# Side-chain replacements in a nanobody against FliW

A loop glutamate stood out beside the largely hydrophobic strands of the site examined on FliW, a flagellar assembly factor from unclassified Acidobacteriota.

Target sequence: MIQSSAIDGVVTFPEGLPGFEAHRRFVLVASPDMAPFTVMQGVTDEAPSFVAVDPRVVDQGYPTTLDRIDLARLAAHEREPLLWLAIVAAHEDGRATANLRAPVVINPGTMRGIQIIAVDSPYRVDHPLPVD

Starting nanobody: QVQLVESGGGLVQAGGSLKVSCAASGRFFVLYDLAWFRQAPGKEREFVSGINLLTDAKYADSVKGRFTISRDNTKNTVSLQMDSLKPEDTAVYYCAAIPVVFRVRGDPDSYDYWGQGTQVTVSS

Co-folded model of the target and the binder:
């Protein structure tokens, strides 16, 4: 069983994550046996960790385009490939959900990340994960 | 709902080895932190070993160096390889699961799901 990062190195969130603004540095951990999930692991012992999934795995029509302001926050060109993640919650009743309303977007070329919170998004914070 | 079923228990002589396994059913096994507990006659259930989603493992002091926990997310199993067994390892072994918190917990009250147990008996 092999664990590997989806991208190698530390991702910096210059604005932090909402609710966790003091924790700006994360590594991504992935392996084939955890697919389709990725772990966003905070780099310090006090930092949180999150399970995440590409939102297109959950909703194949999920939009993955950014406006110029968000591209600038990532230091990204318009055609640069970006990593999209939705934070996953596992529930005590055996369900799992993904926050499609507030995706995390990472530019592997610059190792910068942001979490996008759109007030007018049609997506749920608790979108059910499919079983397939 | 996650259902857990242990197997692999039995009788073994002191110094011997045994592997117990726990098969999990239900959705999203990969999203669970897992543990083994044991209960000897007349004693309280005690933590043996646990393993989180990232395969970080913890062990009770009494089993360190002798027991190895592992998980297989493709087969939905968690296993405990027990080497250098002693009579004091005699107990019913239970597997337990909780939705991922990235921290192995030693308190049985922290776990939401439990198997029925498998008996391990170590003879002198």
């Amino acid at each position: 069983m092999i664990q590997s990062s989806a991208i190698d190195g530390v991702v910096t969130f210059p604005e932090g994550l909402p609710g966790f603004e003091a924790h700006r540095r994360f590594v991504l951990v992935a392996s084939p046996d955890m697919a389709p999930f990725t772990v966003m692991q905070g780099v310090t012992d006090e930092a949180p960790s999150f399970v995440a999934v590409d939102p297109r795995v959950v909703d194949q029509g999920y939009p993955t385009t950014l406006d110029r302001i968000d591209l600038a926050r990532l230091a990204a060109h318009e055609r640069e490939p970006l990593l999209w993640l939705a934070i996953v919650a596992a529930h005590e009743d055996g369900r799992a959900t993904a926050n499609l309303r507030a995706p995390v977007v990472i530019n592997p070329g610059t190792m910068r990340g942001i979490q996008i919170i759109a007030v007018d998004s049609p997506y749920r914070v608790d979108h059910p994960l499919p079983v397939d | 709902q996650v259902q857990l079923v242990e197997s692999g228990g039995g009788l073994v002589q002191a110094g011997g080895s045994l592997k117990v396994s726990c098969a999990a059913s239900g959705r999203f096994f990969v999203l669970y932190d897992l543990a083994w507990f044991r209960q000897a006659p007349g004693k309280e259930r005690e933590f043996v070993s646990g393993i989180n989603l990232l395969t970080d493992a913890k062990y009770a002091d009494s089993v360190k160096g002798r027991f190895t926990i592992s998980r297989d997310n493709t087969k939905n199993t968690v296993s405990l390889q027990m080497d250098s067994l002693k009579p004091e390892d005699t107990a019913v072994y239970y597997c337990a699961a909780i939705p991922v918190v990235f921290r192995v917990r030693g308190d049985p009250d922290s776990y939401d799901y439990w198997g029925q147990g498998t008996q391990v008996t170590v003879s002198s």

All structures and outcomes were inferred computationally, and none was measured. Numbering runs sequentially along each chain, without an antibody scheme. Each candidate was built on and compared with the incumbent, the best design so far.

## Phe28 to Thr and Leu54 to Ala

In the binder, Phe28 of CDR1 lay against target Ala96, Leu129 and Val131, and Leu54 of CDR2 against target Val29 and Val39. Predicted affinity after both replacements was greatly reduced, and the starting design stayed. In a shifted pose, Thr28 only grazed the target and Ala54 kept just Val29, suggesting that too little hydrophobic surface was buried.

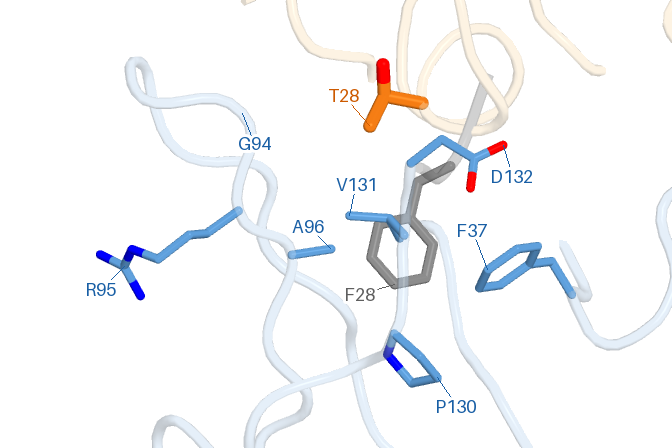
Phe28 to Thr near target Ala96 and Val131, with the old side chain gray, the new orange and target residues blue. Throughout, dashed lines are the polar contacts of just the one model drawn; the discussion ignores those that don't recur across predictions.

## Thr55 to Ser and Asp112 to Trp

Thr55 in CDR2 brushed target Gln3, while Asp112 in CDR3 sat near the likewise negative target Glu92. The prediction was that binding went up, and this candidate became the incumbent. Ser55 made no lasting contact, but Trp112 rested on target Ala90, His91 and Glu92, plausibly exchanging repulsion for packing.

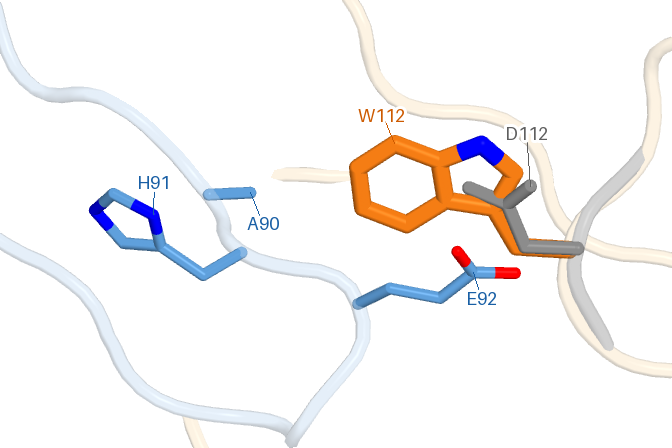
Asp112 to Trp by target Ala90, His91 and Glu92, with the old binder laid onto the new pose.

## Leu34 to Met and Arg103 to Gly

The binder's Leu34 in CDR1 had no stable target contact, whereas Arg103 in CDR3 hydrogen-bonded to the backbone of target Thr44 and Ala47. The replacements were expected to strengthen binding, and both were kept. Neither new residue engaged the target, so the contacts did not explain the gain.

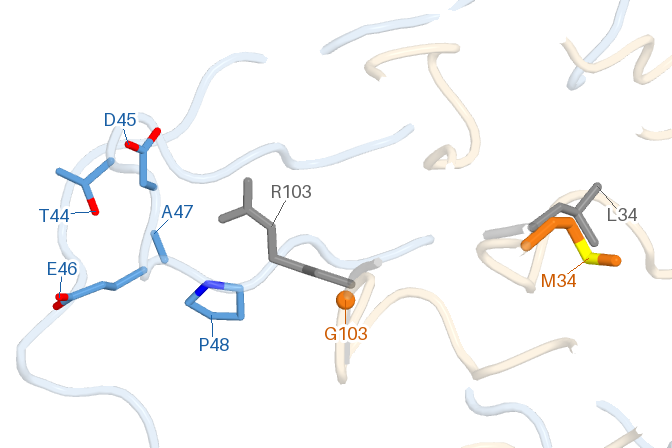
Arg103 to Gly and Leu34 to Met, with target Thr44 through Pro48.

## Asp56 to Asn and Val101 to Asp

Asp56 in CDR2 lightly touched target Gln41, and Val101 in CDR3 leaned on target Phe50. Modelled affinity was reduced, so the incumbent stood. Asn56 lost touch with the target, and Asp101 merely skimmed its Ser49 and Phe50. A carboxylate was probably a poor partner for that aromatic ring.

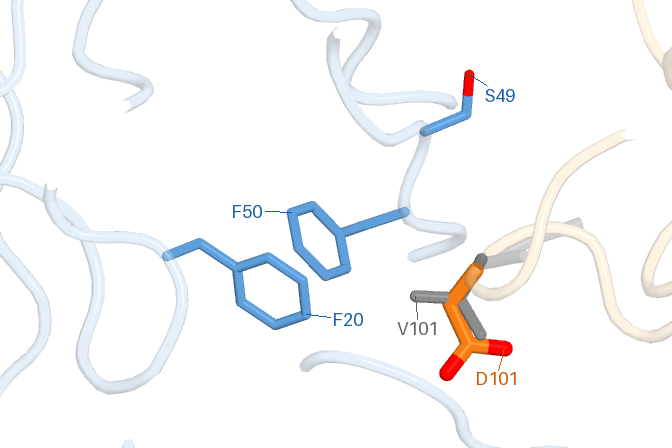
Val101 to Asp near target Phe20, Ser49 and Phe50.

## Val100 to Ser and Trp112 to Lys

Within CDR3, Val100 contacted target Ser49 and Val51, and Trp112 covered target Ala90 through Glu92. Computed binding was sharply down, and the pair was discarded. Ser100 disengaged, while Lys112 formed a salt bridge with Glu92 but left Ala90 and His91. Charge pairing apparently could not repay the packing lost at both positions.

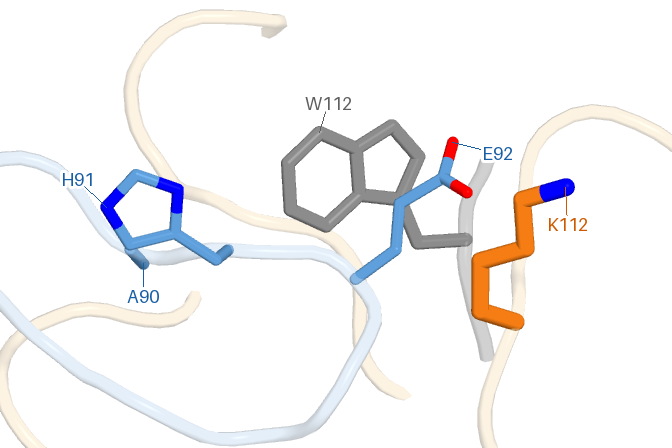
Trp112 to Lys beside target Ala90, His91 and Glu92.

## Leu31 to Gly and Leu54 to Phe

Leu31 in CDR1 nestled among target Val51, Val88 and Ala90, and Leu54 among target Val29, Met34 and Val39. The replacements were predicted to weaken binding greatly and were dropped. No reliable pose emerged, though glycine may have left a cavity and phenylalanine may have crowded its neighbours.

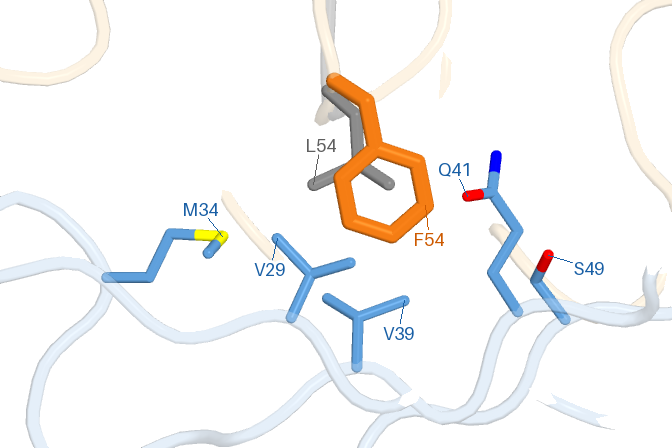
Leu54 to Phe near target Val29, Met34 and Val39, with the variant laid onto the earlier pose.

## Leu53 to Pro and Phe102 to Asp

Leu53 in CDR2 met target Met34 and Val39, while Phe102 in CDR3 had by now lost its initial contacts. Predicted affinity improved, giving a new incumbent. Pro53 scarcely reached target Met34 and Asp102 had no steady partner, so contacts offered no explanation. Proline may have stiffened the loop.

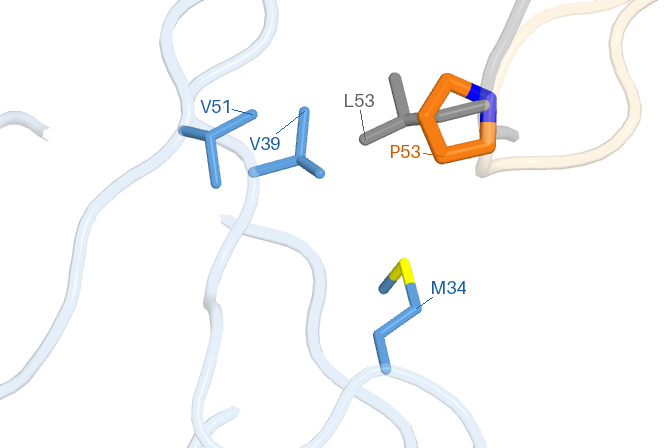
Leu53 to Pro near target Met34, Val39 and Val51.

## Val30 to Thr and Asn52 to Asp

Val30 in CDR1 lay against target Met34 and Phe37, and Asn52 in CDR2 grazed target Gln41. The prediction put binding down, and neither replacement was retained. Asp52 still grazed Gln41, but Thr30 lost Phe37, perhaps because a hydroxyl suited that nonpolar patch less than a methyl did.

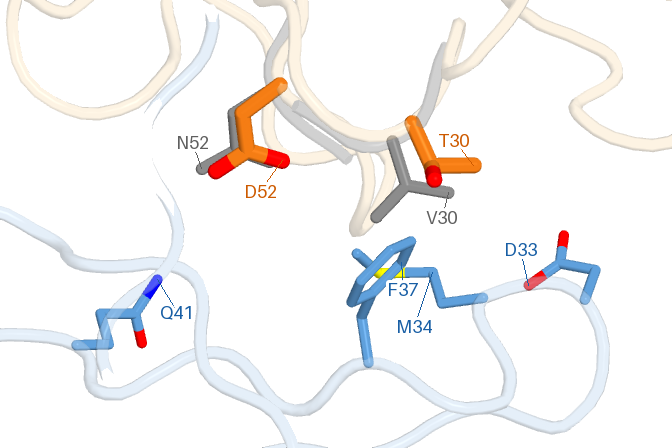
Val30 to Thr and Asn52 to Asp, with target Met34, Phe37 and Gln41.

## Leu31 to Tyr and Asp56 to Gln

The binder's Leu31 sat on target Val51, Val88 and Ala90, and its Asp56 now hydrogen-bonded to target Gln41. This pair was expected to weaken binding severely and was set aside. Gln56 preserved the bond, whereas Tyr31 traded Ala90 for target Phe37 and Ala96. The larger, polar ring probably fitted the pocket poorly.

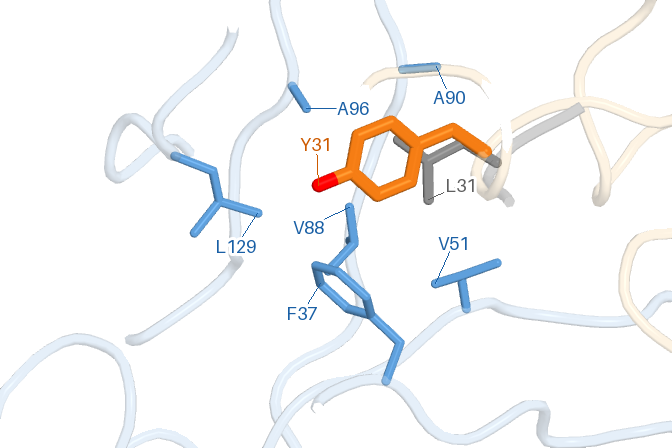
Leu31 to Tyr among target Phe37, Val51, Val88 and Ala96.

## Asn52 to Thr and Asp109 to Ser

The binder's Asn52 only brushed target Gln41, and Asp109 in CDR3 had no persistent contact. Modelled affinity was essentially unchanged, and the incumbent remained. Neither new side chain held the target, consistent with peripheral roles.

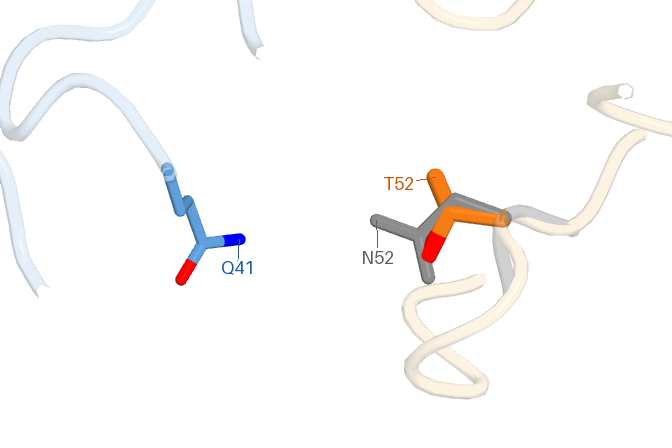
Asn52 to Thr beside target Gln41.

## Leu54 to Ile and Val101 to Arg

The binder's Leu54 touched target Val29, Met34, Val39 and Gln41, and its Val101 touched target Phe50. Computed binding was roughly flat, so neither replacement was adopted. Ile54 kept those partners and added target Gln3, while Arg101 lay against target Phe20 and Phe50 and made a backbone hydrogen bond with Ser49. The binder's Asp56 lost its bond to Gln41, possibly offsetting these additions.

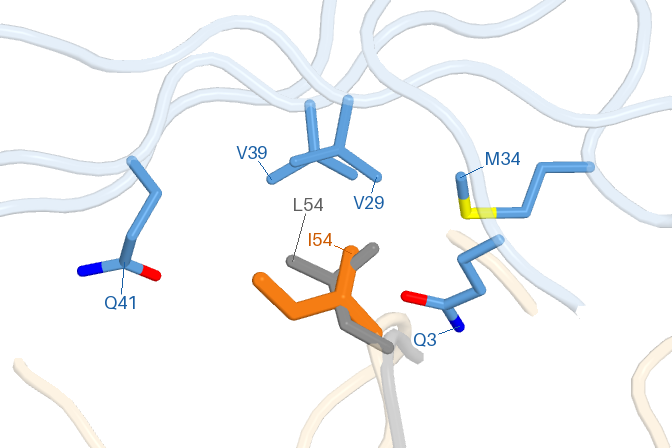
Leu54 to Ile among target Gln3, Val29, Met34, Val39 and Gln41.

## Val101 to Phe and Gly103 to Arg

In CDR3, Val101 rested on target Phe50, while Gly103 had no regular partner. The replacements were predicted to weaken binding and were not kept. Phe101 reached target Val39, Ser49 and Phe50, and Arg103 skimmed target Glu46, but the binder's Leu54 and Asp56 released target Gln41. Restoring arginine may also have undone an earlier gain.

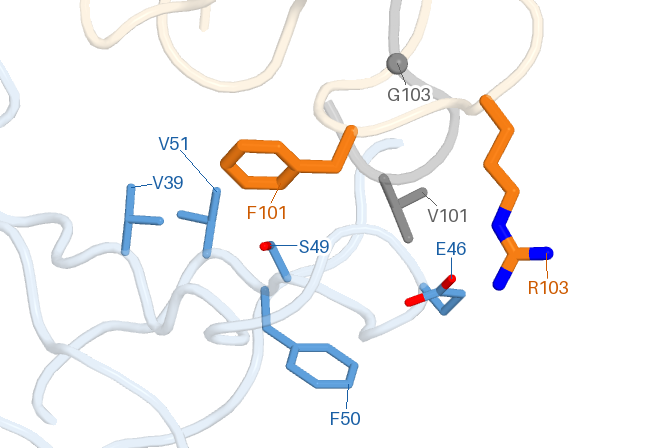
Val101 to Phe and Gly103 to Arg near target Glu46 and Phe50, with the old binder laid onto the new pose.

## Leu31 to Phe and Trp112 to Lys

The binder's Leu31 and Trp112 shared target Ala90 as a partner. Predicted affinity after their replacement was greatly reduced, and the incumbent held. Phe31 spread to target Phe37, Ala96 and Leu129, and Lys112 again paired with target Glu92. Neither covered Ala90, a plausible source of the loss.

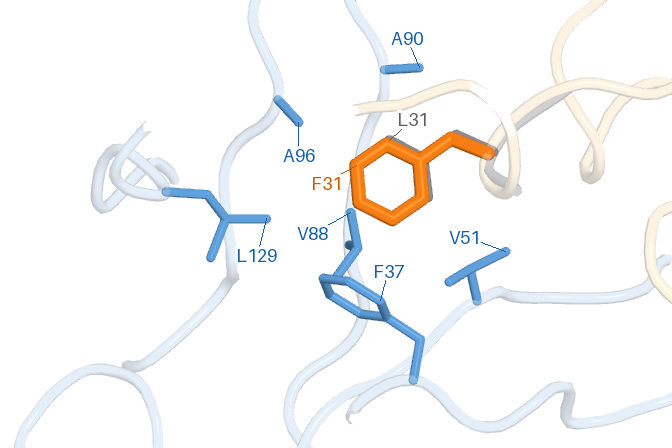
Leu31 to Phe among target Phe37, Ala90, Ala96 and Leu129.

## Leu31 to Trp and Trp112 to Asn

This candidate altered the same binder residues, which together spanned target Val51, Val88 and Ala90 through Glu92. Modelled binding was far down, and the pair was rejected. Without a dependable pose, overfilling at position 31 and lost packing at 112 remained conjectures.

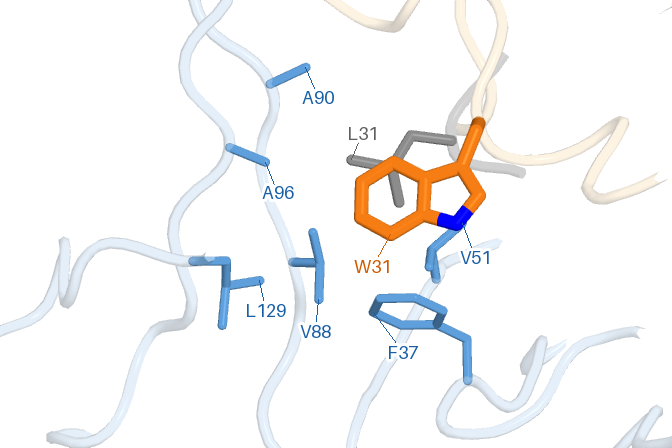
Leu31 to Trp near target Val51, Val88 and Ala90.

## Leu54 to Tyr and Trp112 to Phe

The binder's Leu54 occupied the patch around target Val29 and Val39, and its Trp112 lay along target Ala90 through Glu92. The replacements were expected to weaken binding greatly and were discarded. The pose was uncertain; tyrosine may have been too bulky, or phenylalanine too small.

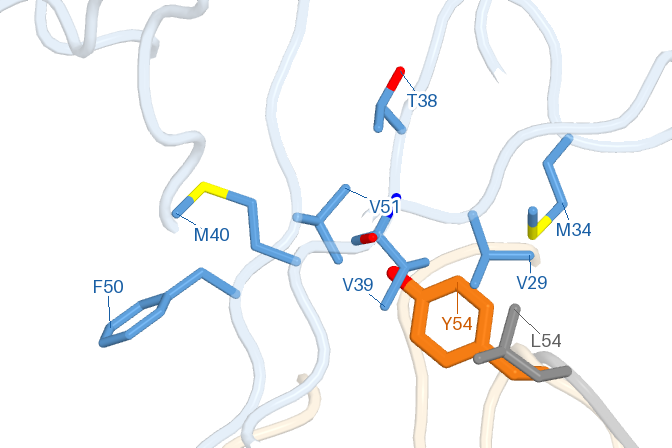
Leu54 to Tyr near target Val29, Met34 and Val39, with the variant laid onto the earlier pose.

## The retained replacements

The best design carried Leu34 to Met, Leu53 to Pro, Thr55 to Ser, Phe102 to Asp, Arg103 to Gly and Asp112 to Trp. Its interface was confidently modelled, and its predicted binding was far better than at the start.

Final sequence: QVQLVESGGGLVQAGGSLKVSCAASGRFFVLYDMAWFRQAPGKEREFVSGINPLSDAKYADSVKGRFTISRDNTKNTVSLQMDSLKPEDTAVYYCAAIPVVDGVRGDPDSYWYWGQGTQVTVSS

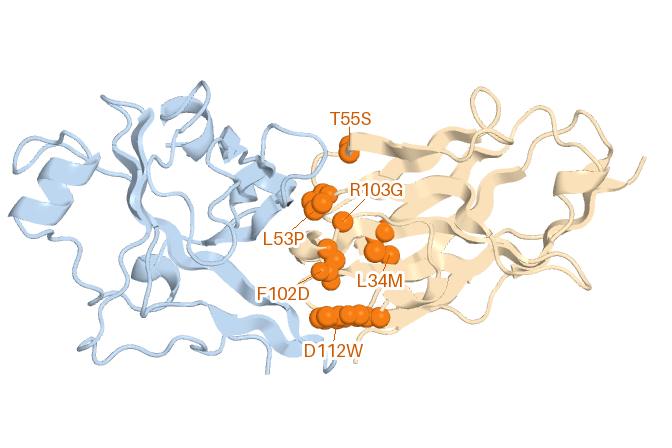
The final complex, with the target pale blue, the binder pale orange and side chains differing from the start as orange spheres.

The predictions favored closely fitted hydrophobic side chains. In CDR1, these were an aromatic Phe28 against target Ala96, Leu129 and Val131, a nonpolar Val30 against target Met34 and Phe37, and a medium-sized Leu31 against target Val51, Val88 and Ala90. Binder position 54 suited leucine or isoleucine. In CDR3, valines at 100 and 101 covered target Ser49 through Val51, with arginine apparently tolerated at 101, and the broad ring of Trp112 covered target Ala90 through Glu92. Hydrogen bonds from binder Gln1, Arg27, Asp56, Asn73 and Tyr113 completed the interface.

Because replacements came in pairs, individual preferences remained inferences. On that basis, the predictions argued against shrinking binder residues 28, 31 or 54, placing aromatic rings at 31 or 54, putting small polar groups at 30, 100 or 101, and giving up tryptophan at 112, even for a salt bridge to target Glu92.